The starting design was an 81-residue helical minibinder directed at a hemerythrin domain-containing protein from a candidate division NC10 bacterium. All structures and outcomes here were computed, with a prediction rather than an assay deciding each comparison.

Target sequence: MKATDIIITDHNIIRKALLSLDRALLMRPPHWTVVARNVANYLDVELREYLNSEEVWLFQPLAKTGADAAGVVAELEREHRDLEARLAEFKALTRQPIGDATAELVRQRGLALVKEFLHHMFLEEELGFTLAEQRLGSAHLERVAEHILLLREAEKGLEEPAAID

Starting binder sequence: MDEELLFEFLDFLRDFFEDLFKPAQKFSDGDGSDDENFIDKMYELLKEIDEFYDNPDNEENLDKIFEIIDQFFQLFFRIRR

Predicted complex (target, then binder):
């Protein structure tokens, strides 16, 4: 299993959350307000660790393989900063009471966030991951995957060590 | 409400929760706490969605589904901190 396979699995989970939000924002309030708040919080909780993992484990080594790869990485990292800013604004909006005027703004900002996030993940998969597999190779990406999985297991074990006695 | 839109939403959301909690199934090792709550909440949610599919005119069922969705998210956030 390659590191790109792990990240694609994360993308598929995030994609389902985003598509759920997209459908919900086309409904009438108040039902979609529950979904908007919860999906915004889910993304905020998961986004920082997800983006940092991509940048540390995939993008940094990829950028070192050539100027063209460094250019692709710089663009994808810029999109990470834009997504973080857009998500923070959207989450702040969903934490306020949502009346008629605010509801349309939440809807517009949420649909824009979904579109940008889905497009970003598409570009990562079509350009970034393809290039990473070509330049870093399967053996390297398998070693990175083992490290990612060990780190995820270790974080879990730290939360359970008191129970192991 | 557009029933097709609602059913598409519920399908995406069900798939999301199923994927989100697949690792929790592996980690349910007799703690008897948050992991069992996730499993019970999942079955409750799936049951209420199925009941709504059978009787889509019942708005109280719809309100209940969204309450369970909210509770399910809150349970996940409590575990994830």
């Amino acid at each position: 299993m390659k590191a790109t396979d792990i990240i694609i699995t994360d993308h598929n989970i995030i994609r389902k959350a985003l598509l759920s939000l997209d459908r919900a924002l086309l409904m009438r309030p108040p039902h979609w307000t529950v979904v908007a708040r919860n999906v915004a919080n889910y993304l905020d909780v998961e986004l920082r660790e997800y983006l940092n993992s991509e940048e540390v484990w995939l993008f940094q080594p990829l950028a070192k393989t050539g100027a063209d790869a460094a250019g692709v990485v710089a663009e994808l990292e810029r999109e990470h900063r834009d997504l973080e800013a857009r998500l923070a604004e959207f989450k702040a909006l969903t934490r306020q009471p949502i009346g008629d005027a605010t509801a349309e703004l939440v809807r517009q900002r949420g649909l824009a966030l979904v579109k940008e996030f889905l497009h970003h993940m598409f570009l990562e998969e079509e350009l970034g991951f393809t290039l990473a597999e070509q330049r870093l190779g399967s053996a390297h990406l398998e070693r990175v995957a083992e490290h990612i999985l060990l780190l995820r297991e270790a974080e879990k074990g730290l939360e359970e060590p008191a129970a192991i006695d | 409400m557009d029933e097709e839109l609602l059913f598409e939403f519920l399908d995406f959301l069900r798939d999301f929760f199923e994927d989100l909690f697949k690792p929790a199934q592996k980690f349910s090792d007799g703690d008897g706490s948050d992991d069992e709550n996730f499993i019970d909440k999942m079955y409750e949610l799936l049951k209420e969605i199925d009941e709504f599919y059978d009787n889509p005119d019942n708005e109280e069922n719809l309100d209940k589904i969204f309450e369970i969705i909210d509770q399910f998210f809150q349970l996940f956030f409590r575990i994830r901190r």

The binder met a mostly helical target surface with its first and third helices. On helix 1, L5, L6, F9, F12 and L13 covered the target from L19 to M27, while F16 and L20 reached target Y42. Binder E8 and D19 formed salt bridges with target R23 and K16, respectively. On helix 3, L62, F66, F73, F76 and F77 lay along the target from H31 to Y42, and D70 and Q74 hydrogen-bonded to target N38. Each variant was made from and compared with the working design, the best one found up to that point.

The first variant, D19N/F66Y, was strongly disfavored by the calculation. Binder D19 had rested on target I13 and paired with K16, and binder F66 had lain against target H31 and V35. Asparagine removed the charge needed for the salt bridge, while tyrosine added a hydroxyl that may have been costly to bury. The variant could not be placed reliably on the target, so neither explanation could be checked, and the starting design was kept.

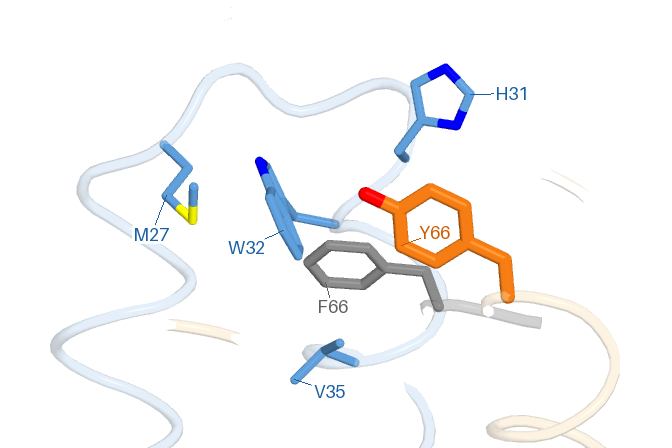
Binder F66Y near target M27, H31, W32 and V35, with the old side chain in gray, the new one in orange and target residues in blue. Only one of the repeated predictions is pictured each time, with dashes for its possible hydrogen bonds; only those that persist from model to model count as bonds in the text.

F77L/R81F scored far below the starting design and was discarded. The ring of binder F77 had covered target N41 and Y42, whereas R81, at the end of the binder, only grazed target E159. No dependable model of the new complex emerged. Trading a broad aromatic face for a smaller leucine seemed the likelier cause, although the substitutions were not separated.

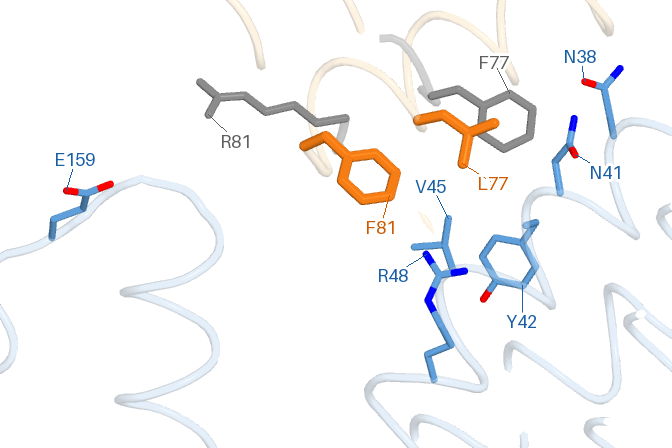
Binder F77L and R81F with target N38, N41, Y42, V45, R48 and E159.

L13M/F76Y was predicted to improve binding. Binder M13 kept the packing and the backbone hydrogen bond that leucine had made with target S20. Binder Y76 stayed against target Y42 and gained a hydrogen bond to E46, while elsewhere binder F9 lost contact with target R23. A hydroxyl placed within reach of a carboxylate offered a plausible reason for the gain, though the flexible methionine may also have helped. Both substitutions entered the working design.

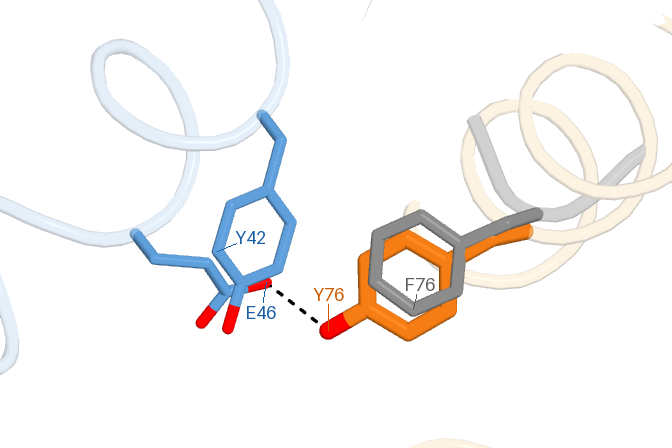
Binder F76Y beside target Y42 and E46.

With D31L/D50Q, predicted binding was essentially unchanged. Binder position 31 lay in a loop and position 50 in helix 2, and neither made a lasting target contact before or after substitution. Removing these negative charges apparently mattered little to the interface, and the pair was not carried forward.

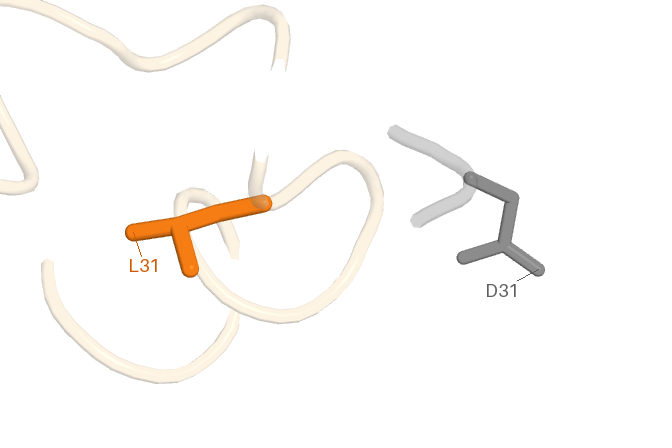
Binder D31L, with the old binder laid onto the new pose and no target residue near enough to draw.

P23I/L62V was expected to enhance affinity. In helix 1, binder P23 had made no consistent target contact, and isoleucine only brushed target I13. In helix 3, valine sat against target H31 as leucine had. These contacts did not readily explain the gain. Proline lacks a backbone amide hydrogen and tends to disrupt helices, so replacing it may have steadied helix 1, but that substitution was not tested alone. The working design now carried L13M/P23I/L62V/F76Y.

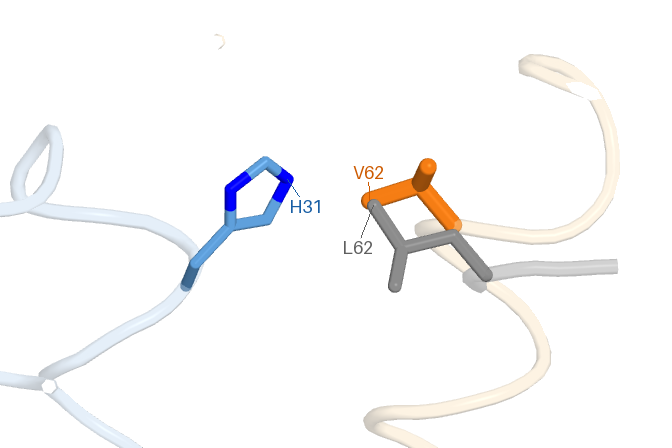
Binder L62V next to target H31.

F73D/F77H was predicted to impair binding severely. In the working design, binder F73 leaned on target N38, and binder F77 on target N38, N41 and Y42. The variant had no trustworthy placement and was set aside. Aspartate is costly to strip of water, and histidine is smaller and more polar than phenylalanine, so the pair probably weakened the nonpolar face of helix 3.

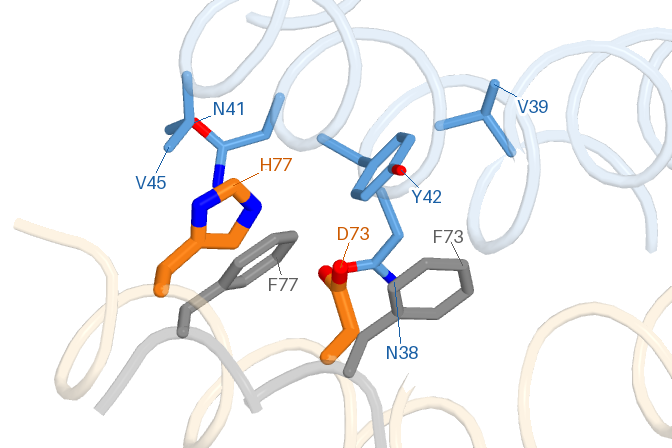
Binder F73D and F77H laid onto the earlier design's pose, with target N38, V39, N41, Y42 and V45.

The calculation strongly disfavored F9Y/F77Y. Binder Y9 retained the contacts of F9 with target S20, A24, M27 and V35 and added R23. Binder Y77 hydrogen-bonded to target N41 and the backbone of N38, but stopped packing against N38 and Y42. The backbone hydrogen bond from binder M13 to target S20 also disappeared. One reading was that the new polar bonds at position 77 could not repay the lost ring packing, though the hydroxyl at position 9 may have carried its own cost. Neither tyrosine was kept.

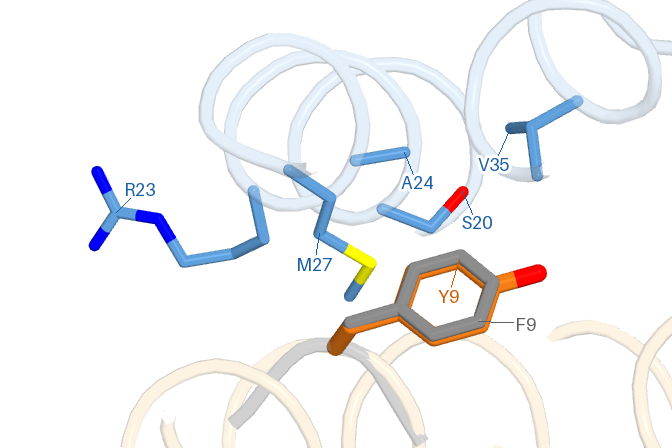
Binder F9Y among target S20, R23, A24, M27 and V35.

L20Y/F73M was expected to reduce affinity greatly and was dropped. Binder L20 had touched target Y42, and binder F73 had touched target N38, but the new complex was too uncertain for its contacts to be read. Tyrosine may have been too bulky at position 20, methionine may have been a poor replacement for a rigid ring at position 73, or both.

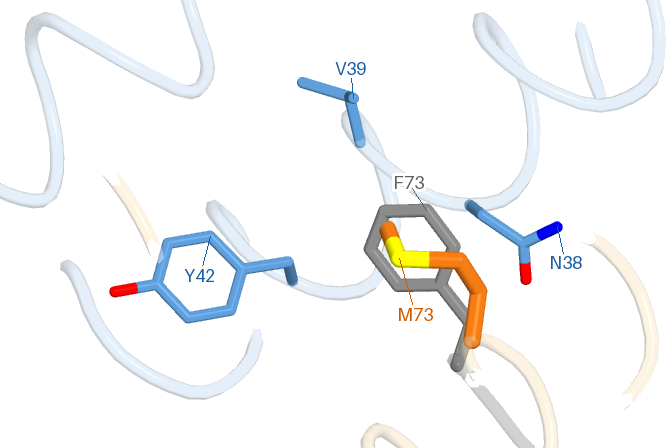
Binder F73M laid onto the earlier design's pose, near target N38, V39 and Y42.

E8D/F16M scored far below the working design. Although shorter, binder D8 preserved the salt bridge to target R23. Binder M16, however, held only target Y42, where F16 had also reached I13, K16 and A17. The binder shifted as well: its F9 left target A24 and M27 for V39, and its F12 left target L19 for K16 and A17. This suggested that position 16 helped set the placement of helix 1, though a contribution from E8D could not be excluded. The working design stood.

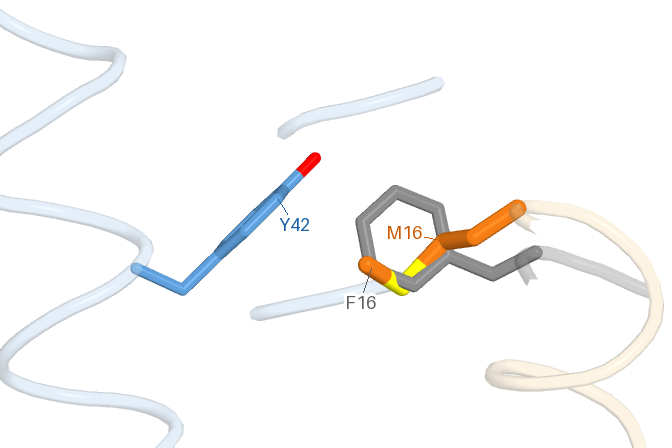
Binder F16M with target Y42, the old binder laid onto the new pose.

L20F/V62Q was disfavored by the calculation and was not adopted. Binder F20 contacted target Y42 just as leucine had, gaining no new partner for its extra bulk. Binder Q62 no longer stayed against target H31, although binder F66 picked up target V34. The decline could have reflected the loss of a small nonpolar contact at position 62 or a poorer fit at position 20.

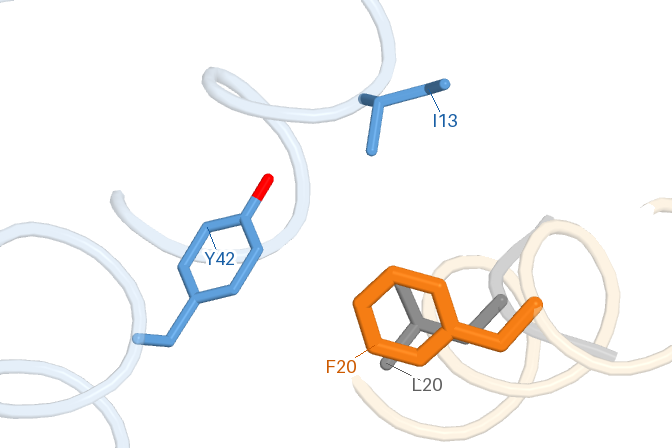
Binder L20F with target I13 and Y42.

F16L/G30Q scored about level with the working design, which was retained. Binder L16 kept target K16 and A17 while giving up I13 and Y42. At the end of helix 1, binder G30 had skimmed target K156, and glutamine made similarly faint contact with E153 and E159. Set beside the methionine variant, this result hinted that position 16 needed contact with target K16 and A17 more than it needed an aromatic ring.

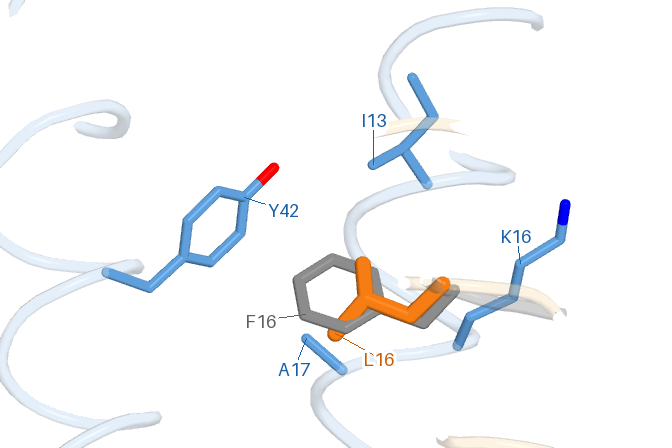
Binder F16L among target I13, K16, A17 and Y42.

For F66H/F77T, the prediction was a large loss of binding. Binder F66 had packed against target M27, H31 and V35, and binder F77 against target N38, N41 and Y42. Smaller, more polar side chains probably weakened both patches along helix 3 at once, but there was no reliable bound structure to show how. The variant was rejected.

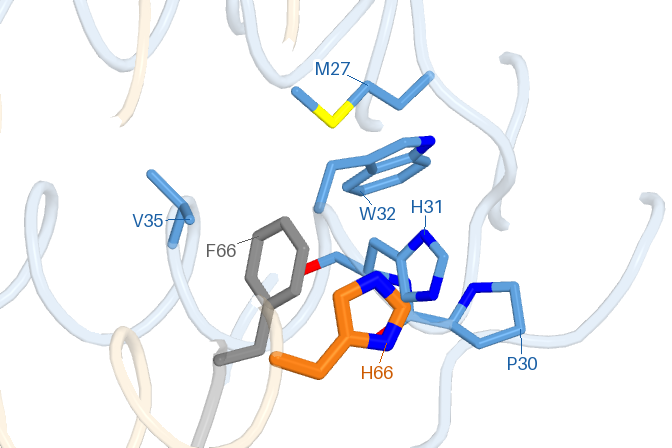
Binder F66H laid onto the earlier design's pose, with target M27, P30, H31, W32 and V35.

F9Q/R81Y left the expected affinity about where it was. Binder Q9 lay against target S20, R23, A24 and M27 and formed hydrogen bonds with S20. It gave up target V35, which binder M13 took over while losing its own backbone hydrogen bond to S20. Binder Y81, unlike the arginine in the working design, engaged the target steadily, touching V45 and hydrogen-bonding to E46. Either both substitutions were tolerated or their effects cancelled, and neither was carried forward.

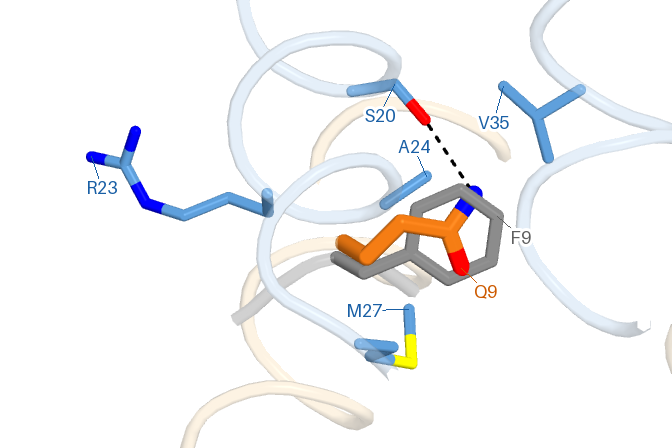
Binder F9Q with target S20, R23, A24, M27 and V35.

The calculation was largely indifferent to F12Y/F27L. Binder Y12 met the same target residues as phenylalanine, L19, S20 and R23, suggesting room for a hydroxyl there. Binder L27 made fuller contact with target K156, and a salt bridge appeared between binder R80 and target E49. These additions brought no clear predicted benefit, so the working design was unchanged.

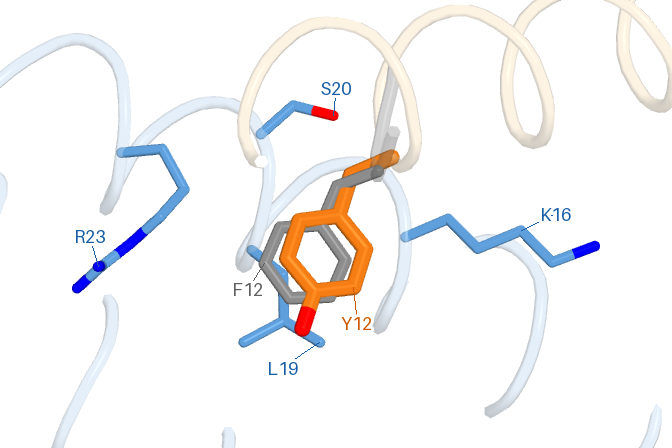
Binder F12Y beside target K16, L19, S20 and R23.

F9M/F27M was predicted neither to improve nor to impair binding appreciably, and was not kept. Binder M9 covered target S20, R23, A24 and M27 and made a backbone hydrogen bond to S20, while binder M13 again reached target V35. Methionine at binder position 27 only grazed target K156, like the phenylalanine before it. Binder R80 gained packing against target E46 and a salt bridge with E49. Together with the glutamine variant, this suggested that position 9 could do without a ring, perhaps because M13 filled in.

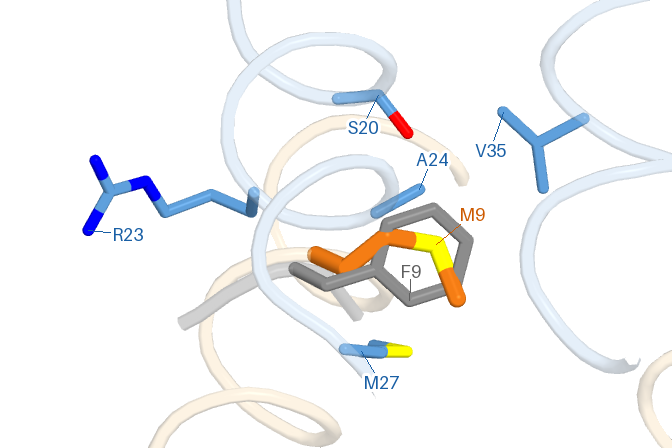
Binder F9M near target S20, R23, A24, M27 and V35.

F73L/R80I was heavily disfavored by the calculation. Binder L73 still touched target N38, but the neighboring binder Q74 lost its hydrogen bond to that residue. Binder R80 had formed a salt bridge with target E46, which the uncharged isoleucine scarcely reached. The backbone hydrogen bond from binder M13 to target S20 was lost too, although F9Q/R81Y had shed it without a net penalty. The missing charge pair and the disturbance around N38 were therefore the more plausible causes, and the variant was discarded.

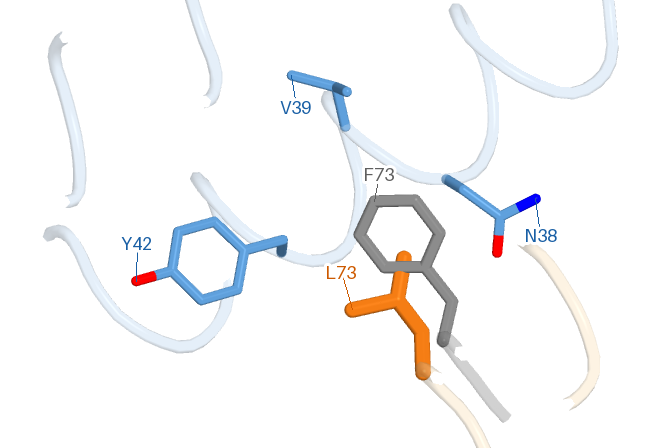
Binder F73L with target N38, V39 and Y42.

The best design overall carried L13M/P23I/L62V/F76Y. It scored far above the starting design, and its interface was predicted with confidence. In this model binder Y76 still lay against target Y42, but its earlier hydrogen bond to E46 was absent and binder R80 paired with E46 instead, so that hydrogen bond remained an uncertain explanation for the first gain.

Final binder sequence: MDEELLFEFLDFMRDFFEDLFKIAQKFSDGDGSDDENFIDKMYELLKEIDEFYDNPDNEENVDKIFEIIDQFFQLYFRIRR

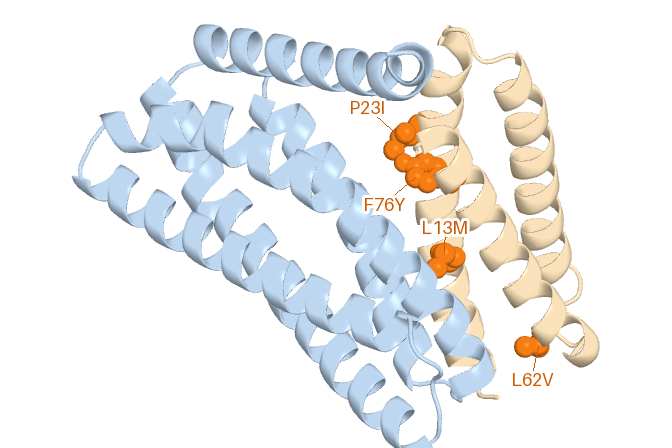
The whole final complex, with the target in pale blue, the binder in pale orange and the side chains changed by L13M/P23I/L62V/F76Y as orange spheres.

Against this target, the predictions favored two largely nonpolar helical faces edged with complementary polar groups. On binder helix 3, they favored phenylalanine at position 66 against target M27, H31 and V35, and at positions 73 and 77 over the patch formed by target N38, N41 and Y42. Every variant that replaced one of these rings fell sharply, although each carried a second substitution. Around them, the best design had binder V62 at target H31, Y76 at target Y42, and D70 and Q74 as hydrogen-bond partners for target N38.

On binder helix 1, the predictions favored methionine at 13, leucine at 20 and isoleucine over proline at 23, each judged as part of a pair. They accepted phenylalanine or leucine at 16 against target K16 and A17, phenylalanine or tyrosine at 12, and phenylalanine, methionine or glutamine at 9. Binder positions 27, 30, 31 and 50 appeared to matter little. The favored design kept acidic residues at 8 and 19 opposite target R23 and K16, and arginine at 80 opposite target E46. By these predictions, the changes to avoid were those that removed the charge at 19 or 80, put a ring at 20 or a polar side chain at 62, drew position 16 away from target K16 and A17, or gave up phenylalanine packing at 66, 73 or 77, even in exchange for new hydrogen bonds.